Designing a minibinder against the tellurite resistance protein TerB

The chemical problem at this site on TerB, a tellurite resistance protein from Alphaproteobacteria, was that greasy and charged groups lay side by side. Leucines and alanines shared a mostly helical surface with glutamates and arginines, so a binder had to cover nonpolar patches without burying charges unpaired. All structures and binding outcomes here were computed, and none was checked by experiment.

The target sequence was: MTAPFTAQDGLVAAMVLTAAADGSLSNAERDTVAGIVALMPIFRGFSEGRFGEMSDVVVQMLAEEDGIDQILDLLCESVPEHMRDTAYALACDVTAADGFAGEEELRLLELMRYRLDIDRLTAAAIERGARARYRRV

The starting 88-residue minibinder was: SRRLIDPDNPKTPEEYGYVAFQTVAKVAGFGDLLSEEDIRRFARIVKEAFEKGDPDDPDFRLLRRFVRRNPEARRAYARLARLMREIR

Predicted complex (target, then binder):
């Protein structure tokens, strides 16, 4: 018996999926996502306990044969259409914070863009914005 | 809506235009987050797309407009074009 996922749950799932694109989630990656959750207004009221639960759910789903597709289904079901660009933007922030966008992460972001129906020009602008925010001096 | 296209294996002339645009857009967006290895691979993908694609395809027209009107797209294309000249 599974409780309904909220929009905030879906946004966390997008970030954790991106951080774990190679199949694992390090403590450093978990801390990066937690930091974004702590700072962004859209996560006001979202508890540390729920963050841990969602992180565990996503990591567990990734262990399944079709785990990425199941998580993308979760995003489509939980994230309202008008917040789909927010989901993509948060995923791009995770990528930029890591300082490296590997091949698995790029394919995942492309699949996420497609599944969330985000326009290609809009996606490029979101990616550029994330790069601008996470630039190092 | 279009299905996801494998950039290494376009099947039709229209898919080459899509891949060319998407690849340039990716470099314009992610920039220095991309590895040098990936950028060189992207240059090969774009080179093949220009060689095998139809230059009148809507996605090639969109790409030319994107590059004309967007400084980041121009920089991304210039970076890829330099690498394309190095590829035999």
């Amino acid at each position: 018996m599974t409780a309904p996922f909220t929009a905030q749950d879906g946004l966390v799932a997008a970030m954790v999926l991106t951080a774990a694109a190679d199949g694992s989630l390090s403590n450093a990656e978990r801390d990066t996502v937690a930091g974004i959750v702590a700072l962004m207004p859209i996560f006001r009221g979202f508890s540390e306990g729920r963050f841990g639960e969602m992180s565990d759910v996503v990591v567990q789903m990734l262990a399944e044969e079709d785990g990425i597709d199941q998580i993308l289904d979760l995003l489509c079901e939980s994230v309202p259409e008008h917040m789909r660009d927010t989901a993509y933007a948060l995923a791009c922030d995770v990528t930029a914070a890591d300082g490296f966008a590997g091949e698995e992460e790029l394919r995942l972001l492309e699949l996420m863009r497609y599944r969330l129906d985000i326009d290609r020009l809009t996606a490029a602008a979101i990616e550029r914005g994330a790069r601008a925010r996470y630039r190092r001096v | 809506s279009r299905r996801l296209i494998d950039p290494d294996n376009p099947k039709t002339p229209e898919e080459y235009g899509y891949v060319a645009f998407q690849t340039v857009a990716k470099v314009a967006g992610f920039g220095d987050l991309l590895s040098e290895e990936d950028i060189r691979r992207f240059a090969r993908i774009v080179k093949e797309a220009f060689e095998k694609g139809d230059p009148d395809d809507p996605d090639f027209r969109l790409l030319r407009r994107f590059v004309r009107r967007n400084p980041e797209a121009r920089r991304a294309y210039a970076r890829l074009a330099r690498l394309m000249r190095e590829i035999r």

In the starting model, the binder's first helix laid Phe30 against target Cys92, Leu106, Leu109 and Glu127. Binder Lys26 and Arg41 paired with target glutamates, and binder Asp59 and Glu72 with target arginines. Each trial mutated the best design so far, called the parent.

Trial 1, D8E+F42Y+F66I, was predicted to impair binding severely. Binder Phe42 in helix 2 had rested on target Leu106, and Phe66 in helix 3 on target Leu121, while the loop residue Asp8 had no steady partner. The variant could not be placed reliably on the target. An added hydroxyl or a lost ring may have spoiled the fit against those leucines.

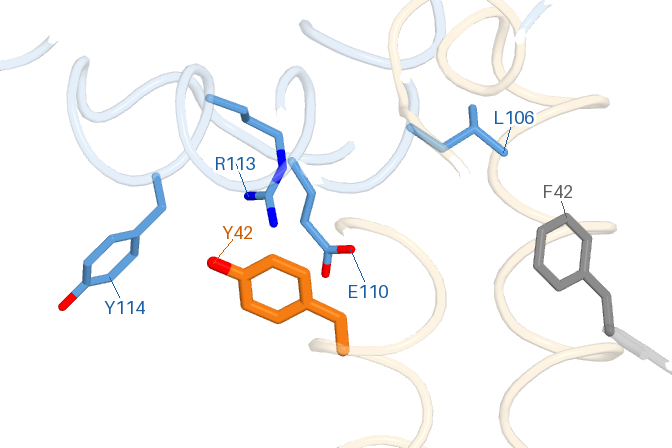
F42Y is shown with the variant laid onto the parent's pose, the old side chain in gray, the new one in orange, and target Leu106, Glu110, Arg113 and Tyr114 in blue. Only one of the repeated predictions is pictured each time, with dashes for its possible hydrogen bonds; the text goes by what most predictions agree on, which may be fewer bonds.

Trial 2 introduced I5L+G29Y+L33Y, which was also predicted to impair binding greatly. In helix 1, Gly29 had grazed target Ala124, Glu127, Arg128 and Arg131, and Leu33 had lain against target Ala96, Gly99 and Arg131. Binder Ile5 had no lasting contact. No dependable pose emerged, perhaps because the tyrosines were too bulky where the helix ran close to the target.

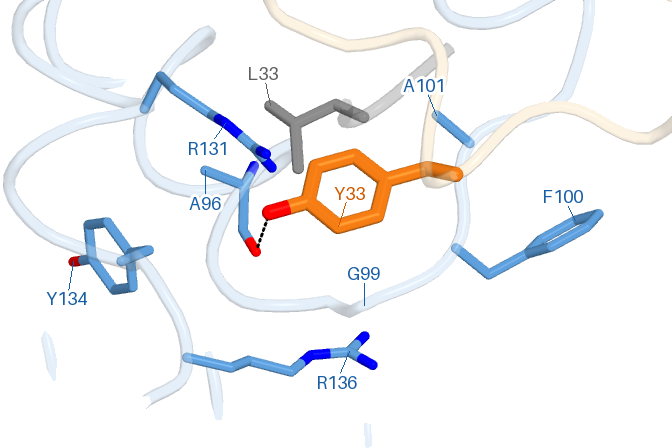
L33Y is shown with nearby target residues including Ala96, Gly99, Ala101 and Arg131.

In trial 3, L4F+E72D was predicted to improve binding. Phe4, in the binder's opening loop, kept the leucine's contacts with target Glu110 and Leu111 and added packing and a backbone hydrogen bond with target Tyr114. Asp72 in helix 4, though shorter, preserved the salt bridges to target Arg128 and Arg131, and binder Gly29 gained a backbone hydrogen bond to that same Arg131. The ring's broader surface was a plausible cause, but neither mutation was tested alone. Both were carried forward.

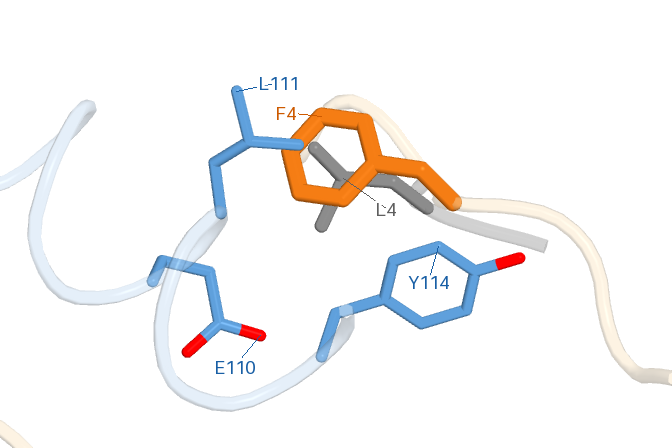
L4F is shown beside target Glu110, Leu111 and Tyr114.

Y18D+F30Y, in trial 4, was predicted to impair binding sharply. Tyr18 in helix 1 had hydrogen-bonded to target Arg113 and leaned on target Arg120, while Phe30 lay against target Leu106, Leu109 and Glu127. Aspartate has much less reach than tyrosine, and a hydroxyl at position 30 might have been costly to bury, but there was no trustworthy pose in which to check either idea.

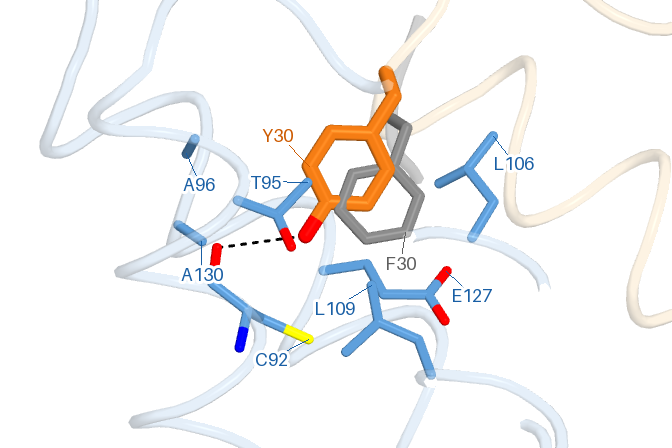
F30Y is shown among target residues including Cys92, Thr95, Leu106, Leu109 and Glu127.

Trial 5 combined A25R+K26H+A78L and was predicted to impair binding heavily. In helix 1, Ala25 had only brushed target Ala124 and Glu127, and Lys26 had formed a salt bridge with target Glu110. Ala78 in helix 4 had no steady contact with the target. The variant's position was too uncertain to show which mutation was responsible.

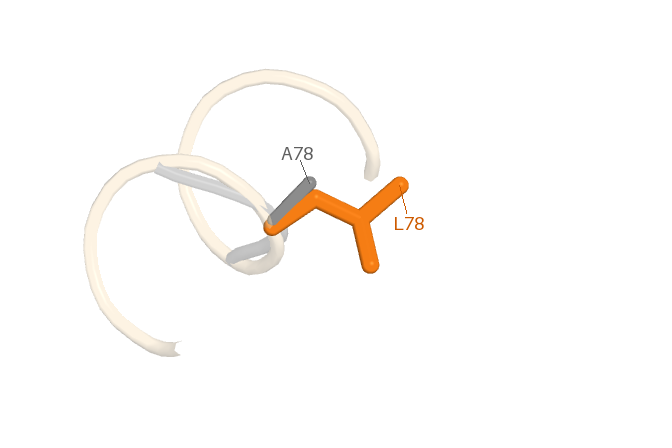
A78L is shown with the variant laid onto the parent's pose and no target residue near enough to draw.

The single mutation of trial 6, F42R, was predicted to impair binding. Phe42 touched target Leu106 only lightly in this parent, and the arginine merely skimmed target Glu103 and Leu106 without forming a salt bridge. Elsewhere, binder Asp32 gained a salt bridge to target Arg131, but binder Gly29 lost its hydrogen bond to that residue and Leu33 its packing. An unpaired charge was probably a poor substitute for a ring beside a leucine.

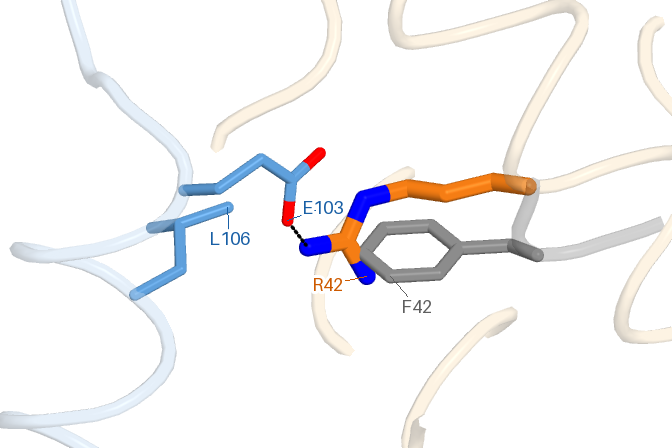
F42R is shown next to target Glu103 and Leu106.

Trial 7 combined A25R+K26H+I45Y and was predicted to improve binding. Arg25 reached where alanine could not, forming salt bridges with target Glu110 and Glu127 and lying on Ala124, despite the nearby positive charge of target Arg113. His26 gave up the lysine's salt bridge and settled against target Leu106. In helix 2, where Ile45 had no steady partner, Tyr45 hydrogen-bonded to target Glu103. Because trial 5 shared the first two mutations, the contrast suggested that Leu78 had been harmful, that Tyr45 was helpful, or both. This triple mutant became the parent.

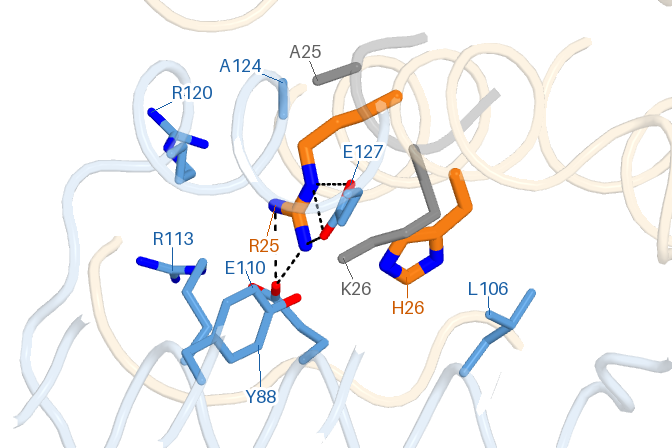
A25R+K26H is shown with target residues including Leu106, Glu110, Arg113, Ala124 and Glu127.

In trial 8, D59Y alone was predicted to impair binding drastically. Asp59 in helix 3 had formed a salt bridge with target Arg120, and with tyrosine there the binder found no convincing placement. The charge pair probably helped anchor this helix, although the ring's bulk could also have interfered.

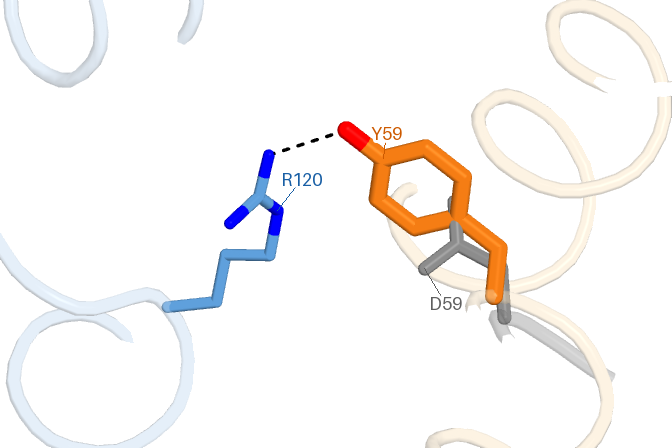
D59Y is shown beside target Arg120.

Trial 9, F4I+F30I+L62T, was predicted to impair binding by a wide margin. Binder Phe4 had covered target Arg107, Glu110 and Leu111, Phe30 had fitted against target Thr95, Leu106, Leu109 and Glu127, and Leu62 in helix 3 had met target Leu121. The new contacts could not be established. Each replacement was smaller and beta-branched, which could have left gaps and, at positions 30 and 62, weakened the helices.

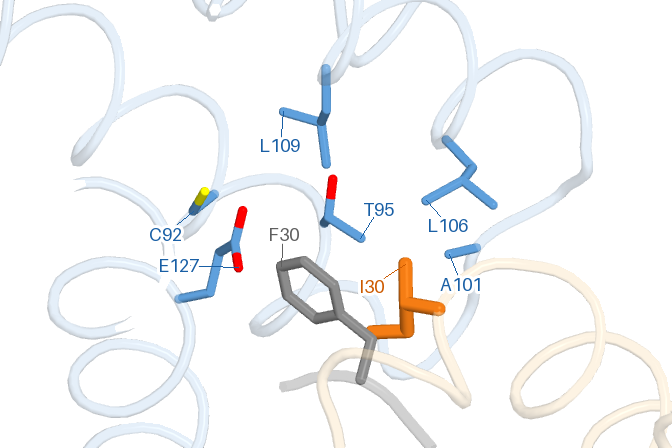
F30I is shown among target Cys92, Thr95, Ala101, Leu106, Leu109 and Glu127.

G29A, in trial 10, was predicted to improve binding. Where glycine had scarcely reached target Glu127 and Arg131, alanine packed against Glu127. Its neighbors adjusted, with binder Pro7 and Gln22 gaining contact with target Leu106 as Phe30 and Leu34 lost it. The methyl group probably filled a small gap, and alanine also favors a helix more than glycine does. Ala29 was kept in the new parent.

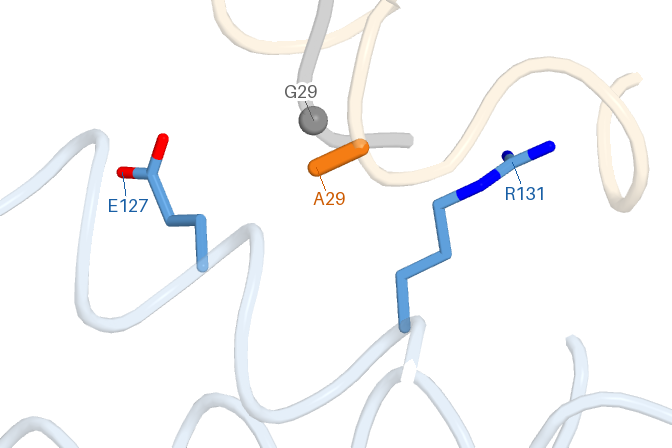
G29A is shown with target Glu127 and Arg131.

Trial 11 tested Y45L+R61A, a pair predicted to impair binding. Tyr45 had hydrogen-bonded to target Glu103 and rested on target Leu106, and leucine kept neither contact. Binder position 61 in helix 3 had no steady partner before or after, so the lost tyrosine was the likelier cause, though an effect within the binder remained possible.

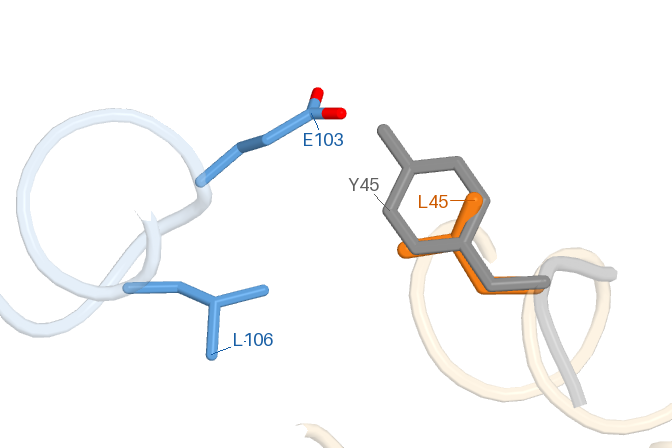
Y45L is shown near target Glu103 and Leu106.

In trial 12, D32P+D59G+L62F was predicted to impair binding severely. The mutations removed the acids that paired binder Asp32 with target Arg131 and binder Asp59 with target Arg120, and enlarged the side chain facing target Leu121. No reliable complex resulted. Besides losing the charges, the binder may have suffered from proline in helix 1 and glycine in helix 3, since both tend to destabilize helices.

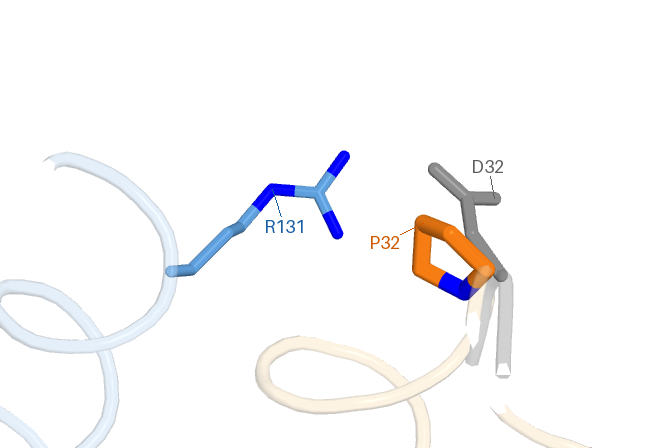
D32P is shown near target Arg131, with the variant laid onto the parent's pose.

P7D+A28W, in trial 13, was predicted to impair binding greatly. The binder's loop residue Pro7 had lain on target Leu106, whereas Asp7 paired with target Arg107 but also approached the like charge of target Glu103. Trp28 packed against target Ala124 and Arg128, where alanine had only grazed Arg131. Binder Arg25, His26 and Phe30 each lost some packing, so repulsion or a displaced first helix may have outweighed the new contacts.

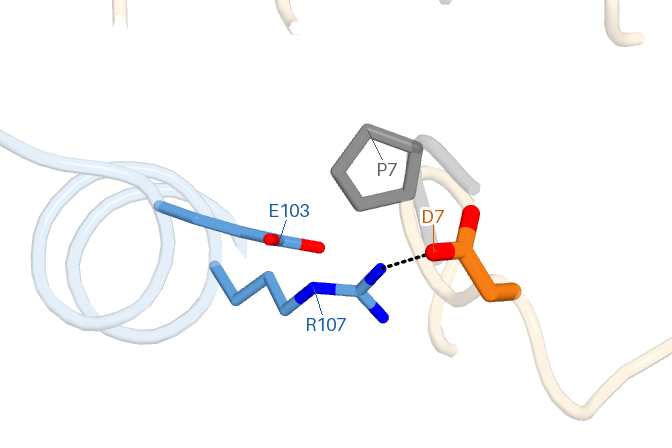
P7D is shown with target Glu103 and Arg107, with the parent laid onto the variant's pose.

Trial 14 brought Y18Q+R25Y+D32A and was predicted to impair binding sharply. Binder Tyr18 had hydrogen-bonded to target Glu110 and Arg113, Arg25 had bridged target Glu110 and Glu127, and Asp32 had paired with target Arg131. The variant had no well-defined position, plausibly because so much of the first helix's polar network changed at once.

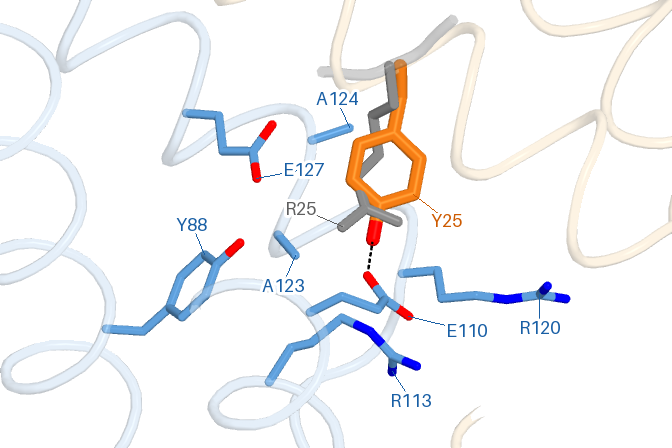
R25Y is shown with target residues including Glu110, Arg113, Ala124 and Glu127.

For trial 15, F4V+R25H+L34D, the prediction was greatly impaired binding. Val4 still touched target Tyr114 and added target Glu110 and Leu111. His25, however, kept only the contact with target Ala124, and Asp34, in the loop after helix 1, lost the leucine's packing against target Ala101. The missing salt bridges and loop contact seemed likelier causes than the valine.

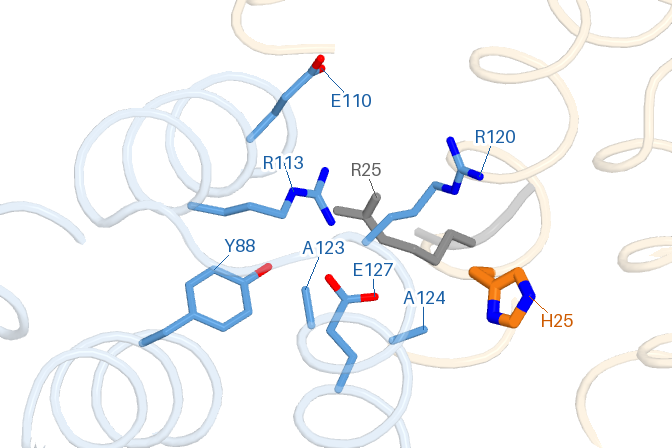
R25H is shown among target residues including Glu110, Arg113, Ala124 and Glu127.

Trial 16, the reversion R25A, was predicted to impair binding. Alanine lost the salt bridges to target Glu110 and Glu127 and hardly reached Ala124. Binder His26 exchanged its hydrogen bond to the backbone of target Ala101 for one to Glu127, apparently without making up the loss. This trial isolated the arginine's value in this parent, which probably lay in its combination of length and charge.

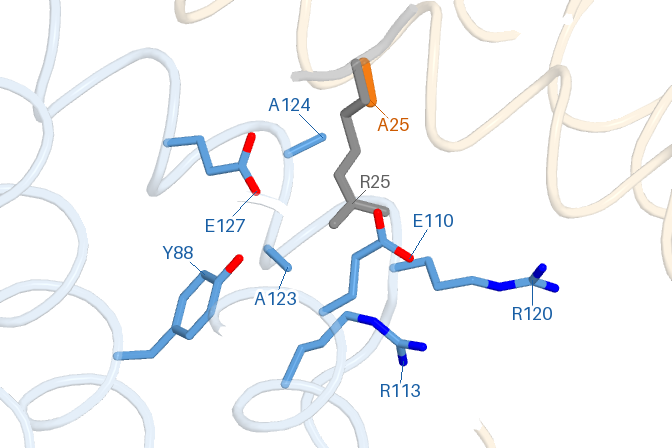
R25A is shown facing target residues including Glu110, Ala124 and Glu127.

In trial 17, F4L+R25M+L34S was predicted to impair binding heavily. Leu4 stayed on target Tyr114, and Ser34 traded packing against target Ala101 for a hydrogen bond to its backbone. Met25 reached target Ala124 but offered the glutamates no charge, and binder Asp6 lost a salt bridge to target Arg107. Length alone seemed insufficient at position 25, though the other mutations may have shared the blame.

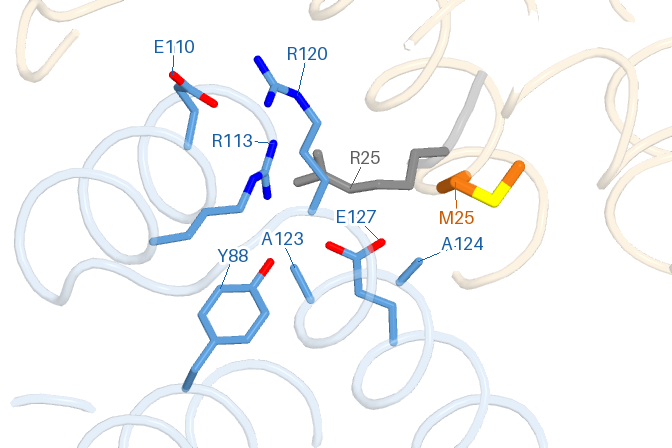
R25M is shown with target residues including Glu110, Arg113, Ala124 and Glu127.

Y18M+D72A, in trial 18, was predicted to impair binding drastically. Methionine lacked the hydroxyl suited to Tyr18's hydrogen bonds with target Glu110 and Arg113, and alanine could not replace Asp72's salt bridges to target Arg128 and Arg131. The modelled placement was unreliable, and either loss could have been responsible.

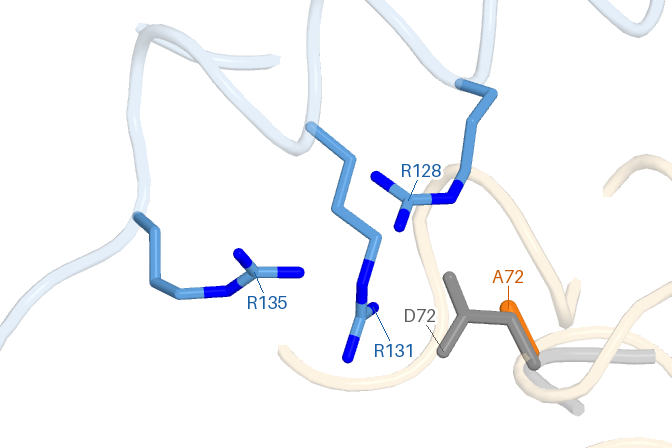
D72A is shown near target Arg128, Arg131 and Arg135, with the variant laid onto the parent's pose.

Trial 19, R25H+D38Q+R41N, was predicted to impair binding severely. His25 packed against target Ala124 and hydrogen-bonded to target Glu127 but made no salt bridge. In helix 2, Gln38 only brushed target Glu103 where aspartate had rested on target Gly102, and Asn41 lost the arginine's salt bridge to Glu103. Removing positive charges from opposite the target's glutamates was the most plausible explanation.

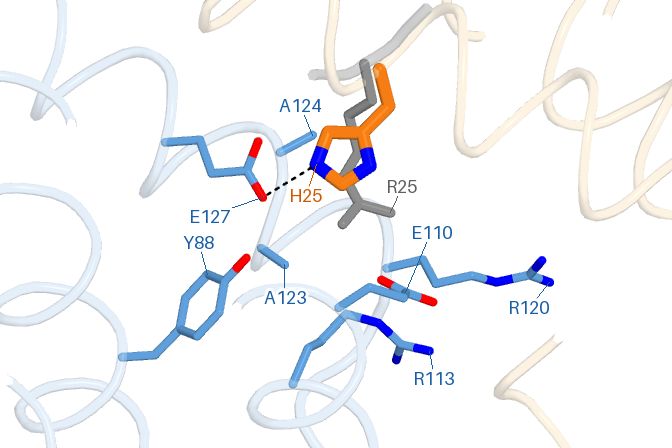
R25H is shown beside target residues including Glu110, Ala124 and Glu127.

The best design was therefore the one from trial 10, carrying L4F+A25R+K26H+G29A+I45Y+E72D. Together these mutations were predicted to improve binding greatly over the start, and the interface was modelled with confidence.

Its sequence was: SRRFIDPDNPKTPEEYGYVAFQTVRHVAAFGDLLSEEDIRRFARYVKEAFEKGDPDDPDFRLLRRFVRRNPDARRAYARLARLMREIR

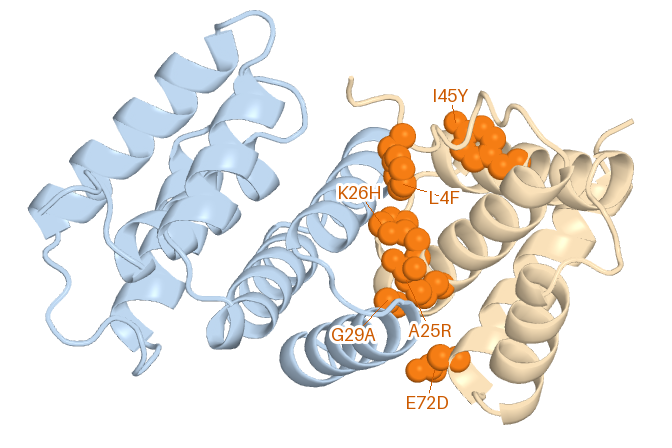
The whole final complex is shown with the target in pale blue, the binder in pale orange and the side chains that differ from the start as orange spheres.

For this target, the predictions favored a closely fitting first helix in the binder. Single mutations supported a long, positive arginine at position 25, spanning target Glu110 and Glu127, and a small alanine at 29. They also supported aspartate over tyrosine at 59, opposite target Arg120, and phenylalanine over arginine at 42, beside target Leu106.

Combined mutations gave less direct support for nonpolar packing by binder Phe4, Phe30, Leu33 and Leu34, for His26 against target Ala101 and Leu106, and for hydrogen-bonding tyrosines at 18 and 45. The same held for a positive residue at 41 facing target Glu103 and acids at 32 and 72 facing target arginines. The predictions disfavored variants that removed these charge partners, shrank the nonpolar side chains, or put large rings at binder positions 28, 29 or 33, where the helix already lay close to the target.